# Nanobody substitutions against phage tail protein E

The target was phage tail protein E, or possibly a single domain of it. The modelled site spanned a largely helical surface and neighbouring loops, including an acidic stretch near the N-terminus.

Target sequence: MTSKATTTAHVSDAIELDSPVKRGEQTIDSLTLRKPTAGELRGVNLSDVLQLQTDALIKLIPRLSAPSLTEHEVRNMDPADLVQCGGEIAGFLLTKRAKGEAA

Starting nanobody: QLQLVESGGGLVQPGGSLRLSCAASGFLFEYSFMAWVRQPHGKGLEYIATIVYVGNLTWYSDSVKGRFTISRDNAKNTLYLQMNSLKPEDTAMYYCAKTRYGRGPKGKLEYKGQGTQVTVSS

Computed backbone of the complex, before any changes:
């Protein structure tokens, strides 16, 4: 449960996957990512996240995605989809000033 | 203050080449997804090329693929567009843009510069 009404600030826009993730009969063709808490960053180097390092994203995306992906599914994502997810997560970690947004 | 300043436009004959540059400031360029968009006179914006900030992932519209090359130098906070084999239909105002990442036009436009005019005419 989020504690804020500003869901767009804490959850990404829907990410349409170039290569949908298949789960038997189901196909995941879009997902959202939420802003990580400090606990969700455990075991992950923030510099690696900002640099879109694959190992960091494979650990973080399962914790943050809706629907929740497994590490196996993330490991097999299209690289373009992985970069898009990584960019949204990195955006949550940068200040508004660093992104050039109004202070 | 966020700024994107394009340069390198001009008048060129069909078949010619130009190299556009975009100087960026006021944000962390090395963590930003960037694009070139263009606007022919009296028409809407067209996304022509996008680039990520890490690795070599690029996208090009079909209208420019094979002729234009987007690149970036994160150390110089500069985005580039090499335009070869220019055609009259490439005539437009060209804008450097900061975007959210998405393949091509799926990347939401956040900010664009003032533009540099490219005119391809015999």
């Amino acid at each position: 449960m989020t504690s804020k009404a500003t869901t767009t600030a804490h959850v990404s826009d829907a990410i349409e996957l170039d290569s949908p993730v298949k789960r038997g009969e189901q196909t995941i063709d879009s997902l959202t990512l939420r802003k990580p808490t400090a606990g969700e960053l455990r075991g992950v180097n923030l510099s690696d996240v900002l640099q879109l390092q694959t190992d960091a994203l494979i650990k973080l995306i399962p914790r943050l995605s809706a629907p929740s992906l497994t590490e196996h599914e993330v490991r097999n994502m299209d690289p373009a989809d992985l970069v898009q997810c990584g960019g949204e997560i990195a955006g949550f970690l940068l200040t508004k000033r660093a992104k050039g947004e109004a202070a | 203050q966020l700024q994107l300043v394009e340069s390198g436009g001009g008048l060129v004959q069909p078949g010619g080449s130009l190299r556009l540059s975009c100087a960026a400031s006021g944000f962390l360029f090395e963590y930003s997804f960037m694009a070139w968009v263009r606007q022919p006179h009296g028409k809407g914006l067209e996304y022509i090329a996008t680039i990520v900030y890490v690795g070599n992932l690029t996208w090009y519209s079909d209208s420019v693929k094979g002729r234009f090359t987007i690149s970036r130098d994160n150390a110089k906070n500069t985005l580039y567009l090499q335009m070869n084999s220019l055609k009259p239909e490439d005539t437009a105002m060209y804008y450097c843009a900061k975007t959210r990442y998405g393949r091509g036009p799926k990347g939401k436009l956040e900010y664009k510069g003032q533009g540099t005019q490219v005119t391809v005419s015999s």

All structures and binding effects here, however believable, were computed rather than measured. Numbering runs sequentially along each chain, with no antibody scheme, and residues belong to the nanobody unless assigned to the target. Each variant was built on and compared with the current lead, initially the starting nanobody.

## CDR3 and the target's acidic residues

The first variant combined Leu57→Val, Tyr101→Arg, Gly102→Leu and Gly104→Leu. Leu57 had rested on target Ala80 and Val83. Tyr101 had leaned on target Gln84, which Gly102 only grazed, and Gly104 had no stable partner. Predicted binding was improved, and all four substitutions were carried forward.

Arg101 kept the contact with target Gln84, formed a salt bridge with target Glu88 and hydrogen-bonded to the backbone of target Asp13 and Ala14. The Leu102 backbone bonded to target Gln84, while Val57 and Leu104 made no lasting contact. Phe33 lost target Val83, and Lys106 lost its salt bridge to target Asp18. An arginine linking the acidic loop to the helix plausibly outweighed those losses, though its effect was not isolated.

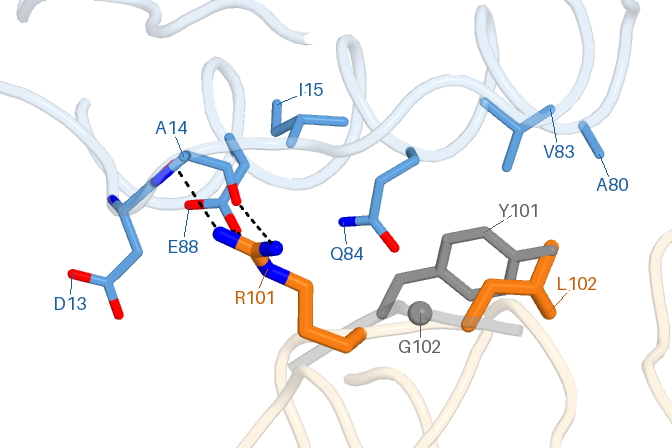
Tyr101→Arg and Gly102→Leu, with old side chains in gray, new ones in orange and target residues including Asp13, Ala14, Gln84 and Glu88 in blue. These views use one predicted model apiece and draw its polar contacts as dashes; the text goes by what most predictions agree on, which may be fewer bonds.

Phe27→Leu was paired with Arg100→Trp. Phe27 had lain against target Lys99. Arg100, though near that same positive lysine, had made a salt bridge to target Glu88 and a backbone hydrogen bond to target Gln84. The pair was predicted to be strongly deleterious. The complex could not be modelled reliably, so the loss of charge pairing with target Glu88 was only a possible cause.

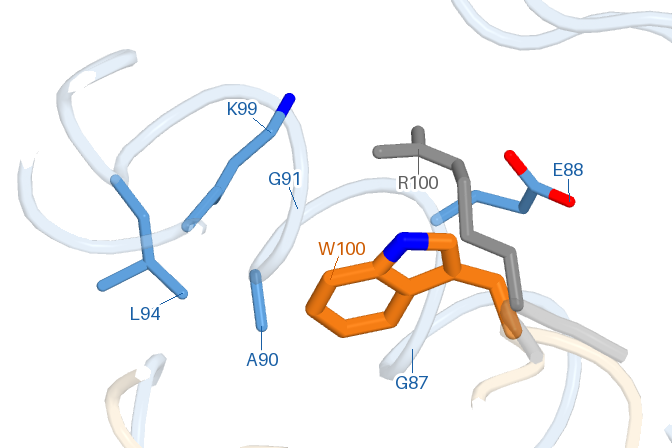
Arg100→Trp with target Gly87, Glu88, Gly91 and Lys99.

Arg101→Lys and Leu102→Phe replaced the arginine that spanned loop and helix, along with the leucine whose backbone bonded to target Gln84. This variant underperformed the current lead in silico. Phe102 kept that bond and reached target Ala80, but Lys101 only brushed target Ala14, Gln84 and Glu88. Phe33 regained target Val83, and Arg103 stopped packing against target Asp18. Positive charge alone was probably insufficient at position 101, since lysine lacks arginine's broad, flat array of hydrogen-bond donors.

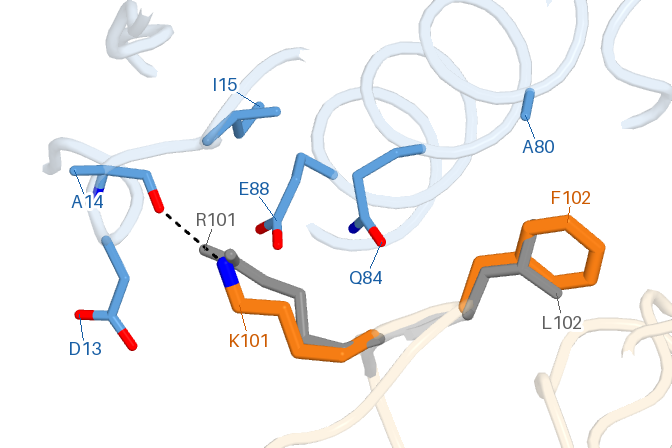
Arg101→Lys and Leu102→Phe with target Ala14, Ala80, Gln84 and Glu88.

Next came Leu28→Ala with Pro105→Lys. Leu28 had touched target Ala98 and shared a backbone-to-backbone hydrogen bond with it, whereas Pro105 had no regular contact. The substitutions were expected to help, and both entered the current lead. Ala28 preserved the interactions with target Ala98, suggesting that they needed little side chain. Lys105 added a salt bridge to target Glu16, the likelier source of the gain, although neither change was tested alone.

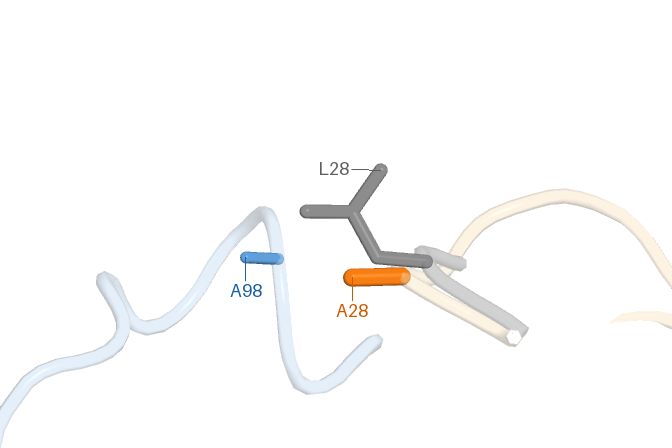
Leu28→Ala beside target Ala98.

## The hydrophobic patch and its neighbours

Phe33→Met and Lys105→Val removed a ring that sat on target Gly87 and the lysine that paired with target Glu16. Predicted binding was sharply reduced. Met33 merely skimmed target Val83, Gln84 and Gly87, and Val105 found no partner. Tyr53 and Val54 also lost packing against target Leu50 and Leu52, respectively. Glycine leaves a shallow spot on a helix, which a flat ring may have covered better than a flexible chain, but the missing salt bridge could have mattered too.

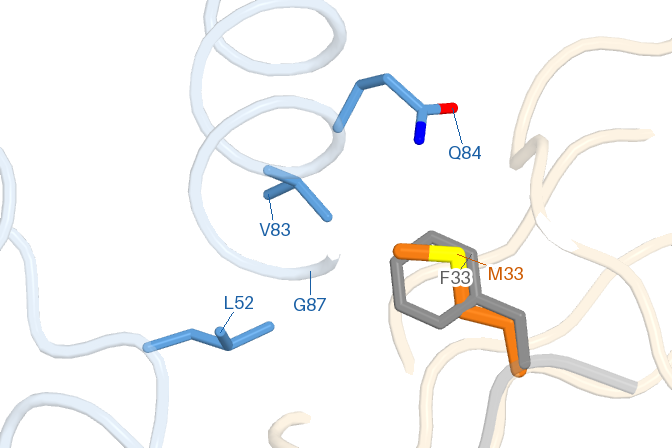
Phe33→Met with target Leu52, Val83, Gln84 and Gly87.

Val52→Ala shortened a side chain that had pressed on target Val83, while Leu109→Ile altered one with no consistent target contact. The variant outperformed the current lead in silico and replaced it. Ala52 hardly reached target Val83, and Ile109 remained uninvolved. Phe33, however, now also lay against target Leu52, Val83 and Gln84. Tyr53 gave up packing on target Leu50, as did Arg101 on target Gln84. One reading is that the smaller residue at position 52 let the nearby ring settle more fully, though a contribution from Ile109 could not be excluded.

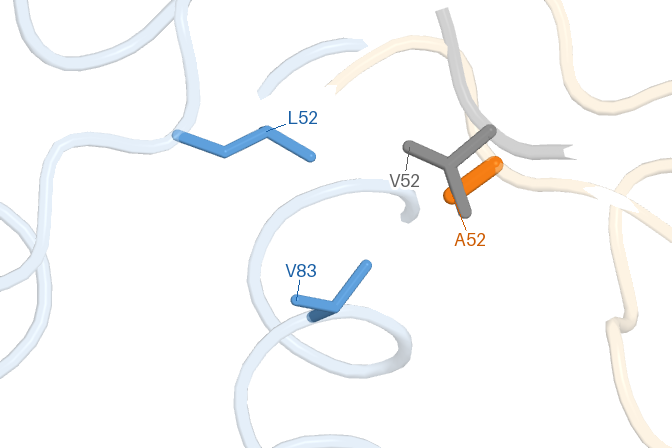
Val52→Ala near target Leu52 and Val83.

Tyr31→Ile was combined with Arg101→Ser. Tyr31 had spanned target Leu50 and Leu94, and Arg101 had engaged target Asp13, Ala14, Ile15 and Glu88. The combination was expected to hurt considerably. Ile31 retained only target Leu94, and Ser101 just grazed target Gln84. Phe33 lost target Leu52, Arg100 lost a hydrogen bond to the backbone of target Glu88, and Glu110 approached the like-charged target Glu101. Both replacements seemed too short for their roles, and a new contact between Leu102 and target Val83 did not compensate.

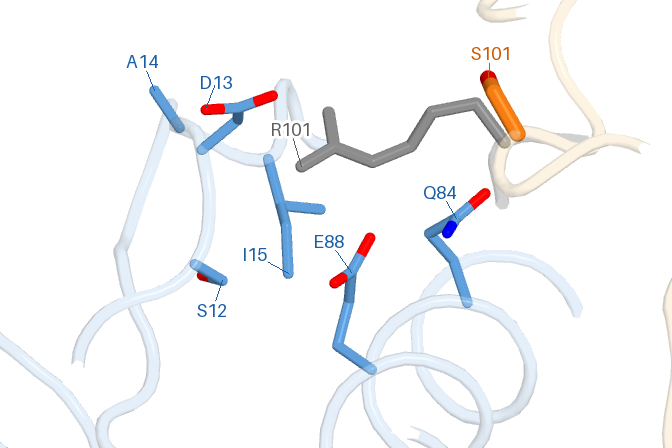
Arg101→Ser with target Asp13, Ala14, Ile15, Gln84 and Glu88.

Tyr53→Ala and Lys98→Val both changed side chains that hydrogen-bonded to the target's backbone, Tyr53 at target Leu50 and Lys98 at target Lys99. Tyr53 had also rested on target Leu52. In silico, the variant underperformed by a wide margin. Neither new residue held a contact, Phe33 slipped off target Gln84, and the salt bridge from Lys105 to target Glu16 disappeared. The original side chains may have helped position the wider interface.

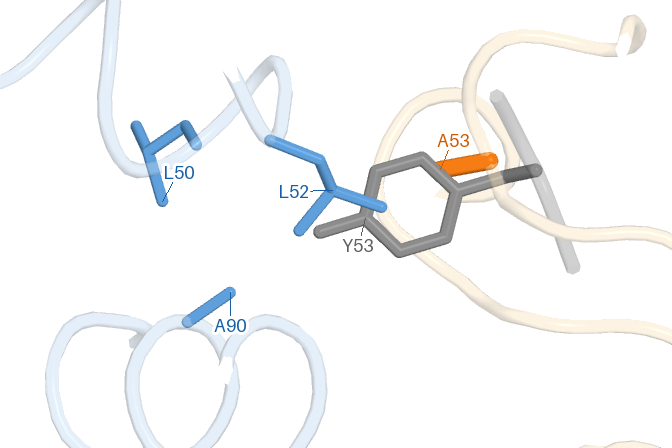
Tyr53→Ala with target Leu50, Leu52 and Ala90.

Another variant carried Tyr31→Phe, Phe33→Tyr, Tyr53→Asn and Arg101→His. Between them, the original aromatics had covered target Leu50, Leu52, Leu94 and the helix around target Gly87, while Arg101 had tied the acidic loop to target Glu88. Predicted binding was greatly reduced. No dependable binding geometry emerged, so contacts could not explain the result. Histidine, being shorter than arginine and mostly uncharged at neutral pH, was one of several suspects.

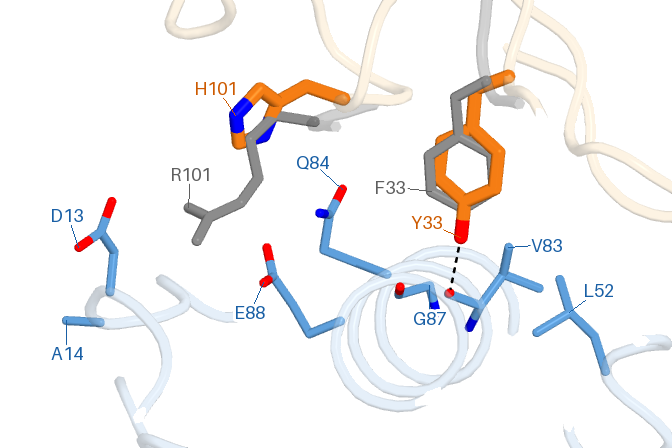
Phe33→Tyr and Arg101→His with target Asp13, Ala14, Leu52, Gly87 and Glu88.

Ala28→Leu restored the starting residue beside target Ala98, and Phe33→Trp enlarged the ring that covered target Leu52, Val83, Gln84 and Gly87. Together they were predicted to be highly deleterious. Leu28 made the same contacts as alanine, while Trp33 stayed on the helix but missed target Leu52. Val57, which in the current lead had settled against target Ala80 and Val83, lost the former, and Arg100 lost its bond to the backbone of target Glu88. The indole may have been too bulky to fit without shifting its neighbours.

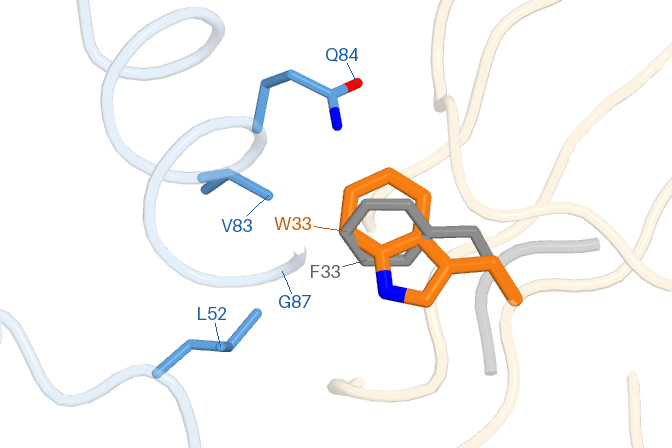
Phe33→Trp with target Leu52, Val83, Gln84 and Gly87.

## CDR1 and the target's C-terminal end

Phe27→Ile and Ala28→Phe changed adjacent residues. Phe27 had lightly touched the target from Arg97 to Gly100, and Ala28 had paired its backbone with that of target Ala98. The change was expected to hurt. Ile27 made no persistent contact, and Phe28 lay on target Leu94 without the backbone pairing. Leu2 lost target Gly100, and Lys98 lost its bond to target Lys99. Since alanine and leucine at position 28 had both supported the pairing, the ring or the altered neighbour probably repositioned this edge.

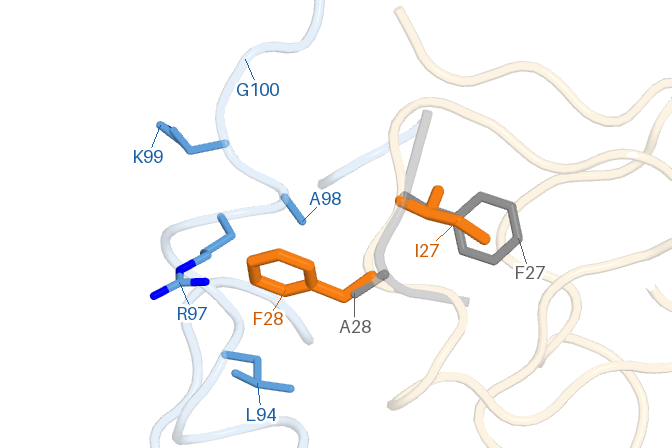
Phe27→Ile and Ala28→Phe with target Leu94 and Arg97 through Gly100.

## Across the helical face and acidic loop

Tyr53→Leu, Val57→Asn, Arg101→Met and Arg103→Asn were introduced together. Tyr53 had engaged target Leu50 and Leu52, and Val57 had touched target Ala80 and Val83. Arg101 and Arg103 had formed salt bridges with target Glu88 and Asp18, respectively. The variant severely underperformed in silico and could not be placed on the target with confidence. Removing positive charges opposite an acidic surface was a plausible cause, but the individual effects could not be separated.

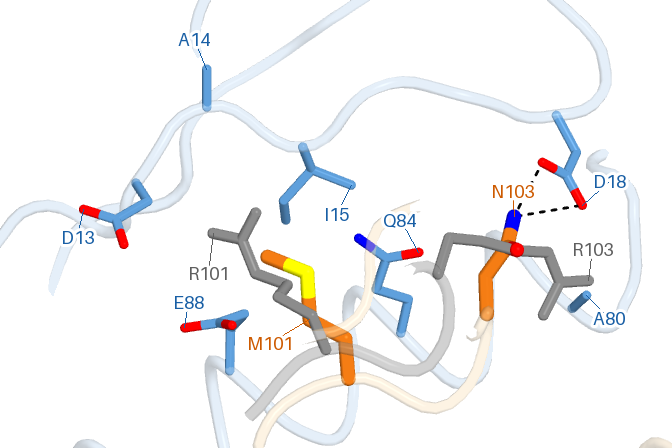
Arg101→Met and Arg103→Asn with target Asp13, Asp18, Gln84 and Glu88.

With Phe33→Glu and Val57→Tyr, the residues replaced were the ring lying between target Leu52 and the helix, and the valine on target Ala80 and Val83. Predicted binding was much reduced. Glu33 scarcely reached target Gly87, and Tyr57 kept only target Val83. Tyr53 regained packing on target Leu50, but Arg100 lost its bond to the backbone of target Glu88. A carboxylate, which is costly to strip of water, was probably a poor match for this largely nonpolar patch.

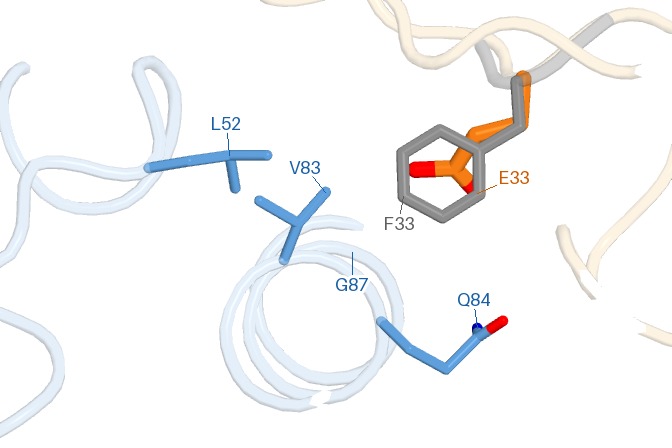
Phe33→Glu with target Leu52, Val83, Gln84 and Gly87.

Tyr53→Phe deleted the hydroxyl from the residue that bonded to the backbone of target Leu50, and Arg103→Leu replaced the salt-bridge partner of target Asp18. These substitutions were expected to hurt badly. The modelled arrangement was too uncertain for contacts to be read. Both changes kept nonpolar bulk while discarding a polar group, which suggested that at least one of those groups mattered.

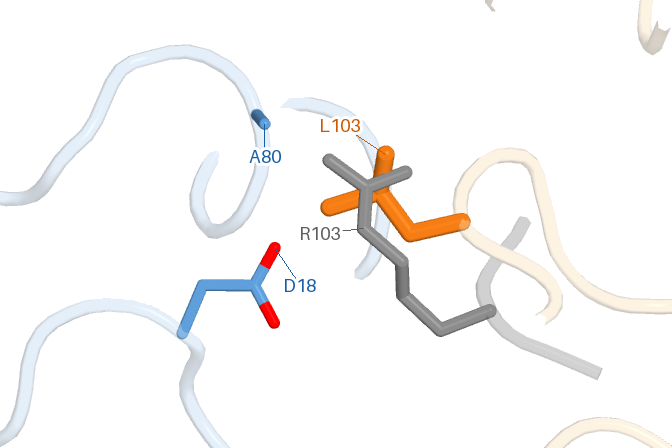
Arg103→Leu near target Asp18 and Ala80.

Tyr53→Arg put a charge where the ring had met target Leu50 and Leu52, while Arg101→Asp reversed the charge facing target Asp13 and Glu88. The variant was predicted to be severely deleterious, and it yielded no trustworthy pose. On chemical grounds, Asp101 would likely have been repelled by the target's carboxylates, and Arg53 may have suited the leucines poorly.

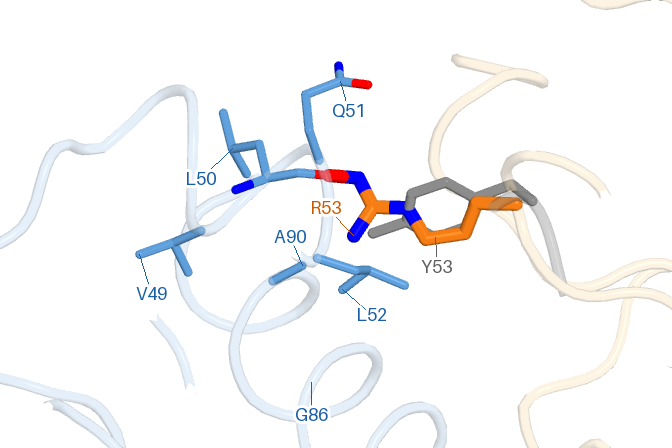
Tyr53→Arg with target Leu50, Gln51, Leu52 and Ala90.

Tyr53→Trp and Val57→Tyr enlarged the residue at target Leu50 and Leu52 and the one at target Ala80 and Val83. Predicted binding was reduced. Trp53 nevertheless kept tyrosine's interactions and added target Gly87 and Ala90, while Tyr57 rested on target Pro79 and Val83. Arg100 gained a salt bridge to target Asp13 and moved clear of target Lys99, but lost its bond to the backbone of target Glu88. Phe33 lost target Leu52. The contacts gave no clear explanation, although the added bulk may have disturbed the existing fit.

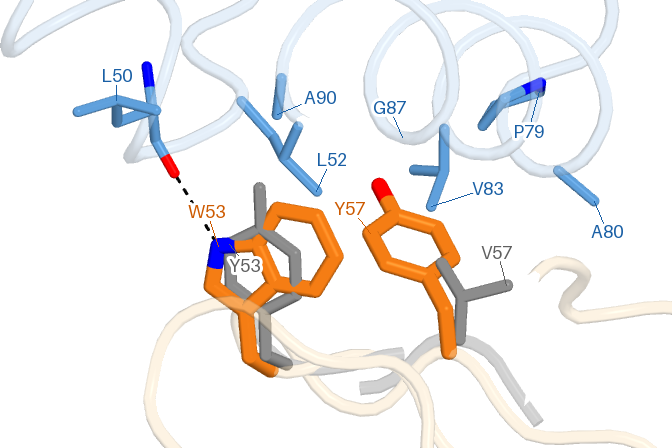
Tyr53→Trp and Val57→Tyr with target Leu50, Leu52, Pro79, Val83 and Ala90.

Gly26→His accompanied Arg100→Tyr. Gly26 had only brushed target Arg97 and Gly100, whereas Arg100 had held both the side chain and the backbone of target Glu88. The pair underperformed in silico. His26 remained as peripheral as glycine. Tyr100 kept the backbone hydrogen bond to target Gln84 but let go of target Glu88, and Phe33 lost target Leu52. As with the earlier tryptophan, an aromatic at position 100 apparently could not replace arginine's charge pairing.

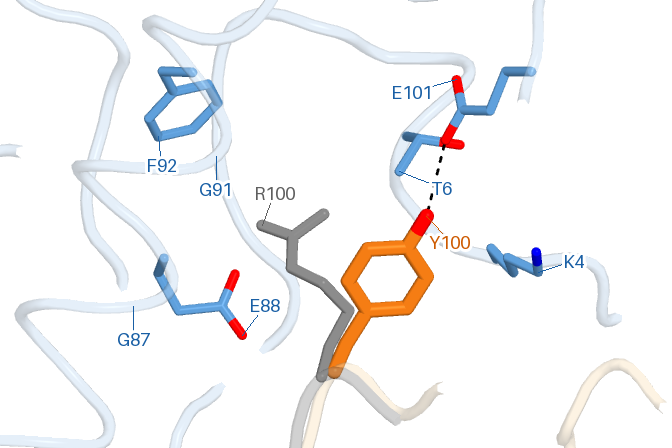
Arg100→Tyr with target Gly87, Glu88, Gly91 and Phe92.

Phe33→Thr, Ala52→Phe, Val57→Ile and Lys98→Glu made up another variant. The first three positions had clustered around target Val83, with Ala52 only just reaching it, and Lys98 had bonded to the backbone of target Lys99. The set was expected to hurt greatly. Without a reliable model of the complex, the cause stayed uncertain. A ring at position 52 may have been unable to stand in for Phe33, and glutamate could not donate a hydrogen bond as lysine had.

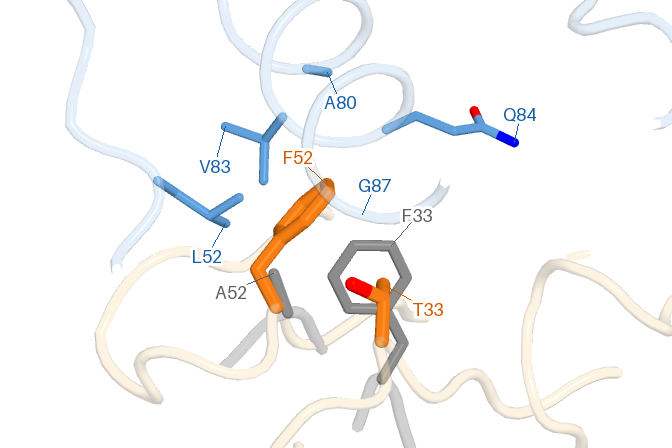
Phe33→Thr and Ala52→Phe with target Leu52, Ala80, Val83 and Gly87.

Arg101→Thr and Leu102→Met replaced the arginine that reached target Asp13, Ala14, Ile15 and Glu88, and the leucine bonded to target Gln84. Predicted binding was strongly reduced. Met102 retained the backbone bond, as phenylalanine had, but Thr101 touched only target Gln84. Val57 lost target Ala80, and Arg100 shifted away from target Lys99 and the backbone of target Glu88. The broken link to the acidic loop was the likeliest reason, consistent with every other variant that replaced Arg101.

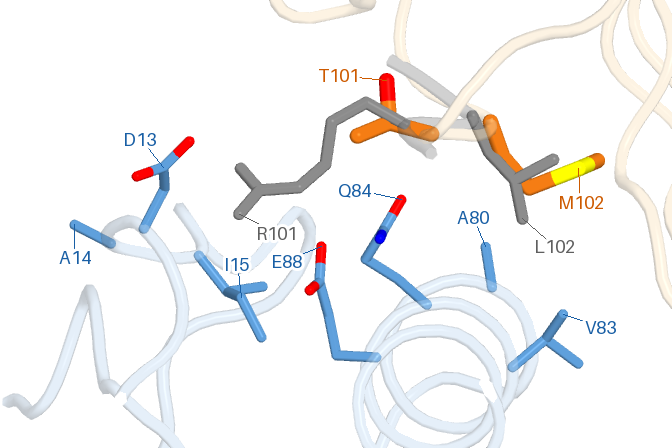
Arg101→Thr and Leu102→Met with target Asp13, Ala14, Ile15, Gln84 and Glu88.

## The whole interface

The best design overall was the variant that introduced Val52→Ala and Leu109→Ile, having inherited Leu28→Ala, Leu57→Val, Tyr101→Arg, Gly102→Leu, Gly104→Leu and Pro105→Lys. Its predicted binding was greatly improved over the starting nanobody, and its interface was modelled with confidence.

Final sequence: QLQLVESGGGLVQPGGSLRLSCAASGFAFEYSFMAWVRQPHGKGLEYIATIAYVGNVTWYSDSVKGRFTISRDNAKNTLYLQMNSLKPEDTAMYYCAKTRRLRLKKGKIEYKGQGTQVTVSS

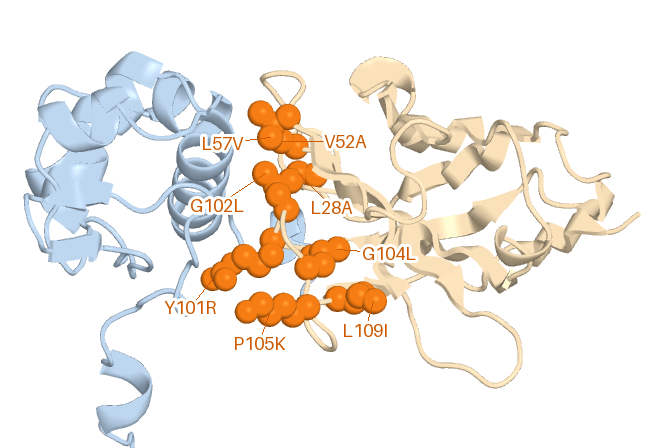
The whole final complex, with the target in pale blue, the nanobody in pale orange and side chains that differ from the start as orange spheres.

The predictions favored a positively charged CDR3 facing the target's acidic residues. Arg101 joined the loop backbone at target Asp13 and Ala14 to target Glu88, which Arg100 also held. Arg103, Lys105 and Lys108 paired with target Asp18, Glu16 and Asp13, respectively.

On the nonpolar surface, they favored phenylalanine at position 33 over target Gly87, with small hydrophobic neighbours at positions 52 and 57. Tyr31 and Tyr53 covered the target's leucines, and Tyr53 and Lys98 supplied hydrogen bonds to its backbone. Positions 28 and 102 bonded through their own backbones, with alanine sufficient at 28.

The changes to avoid, according to the predictions, were replacing the CDR3 arginines (even with lysine at 101), making position 33 larger, smaller or charged, removing the hydrogen-bonding ring at 53, and adding aromatic bulk at 28, 52, 53 or 57. Because every variant carried several substitutions, these preferences were inferences, best supported at the repeatedly varied positions 33, 53 and 101.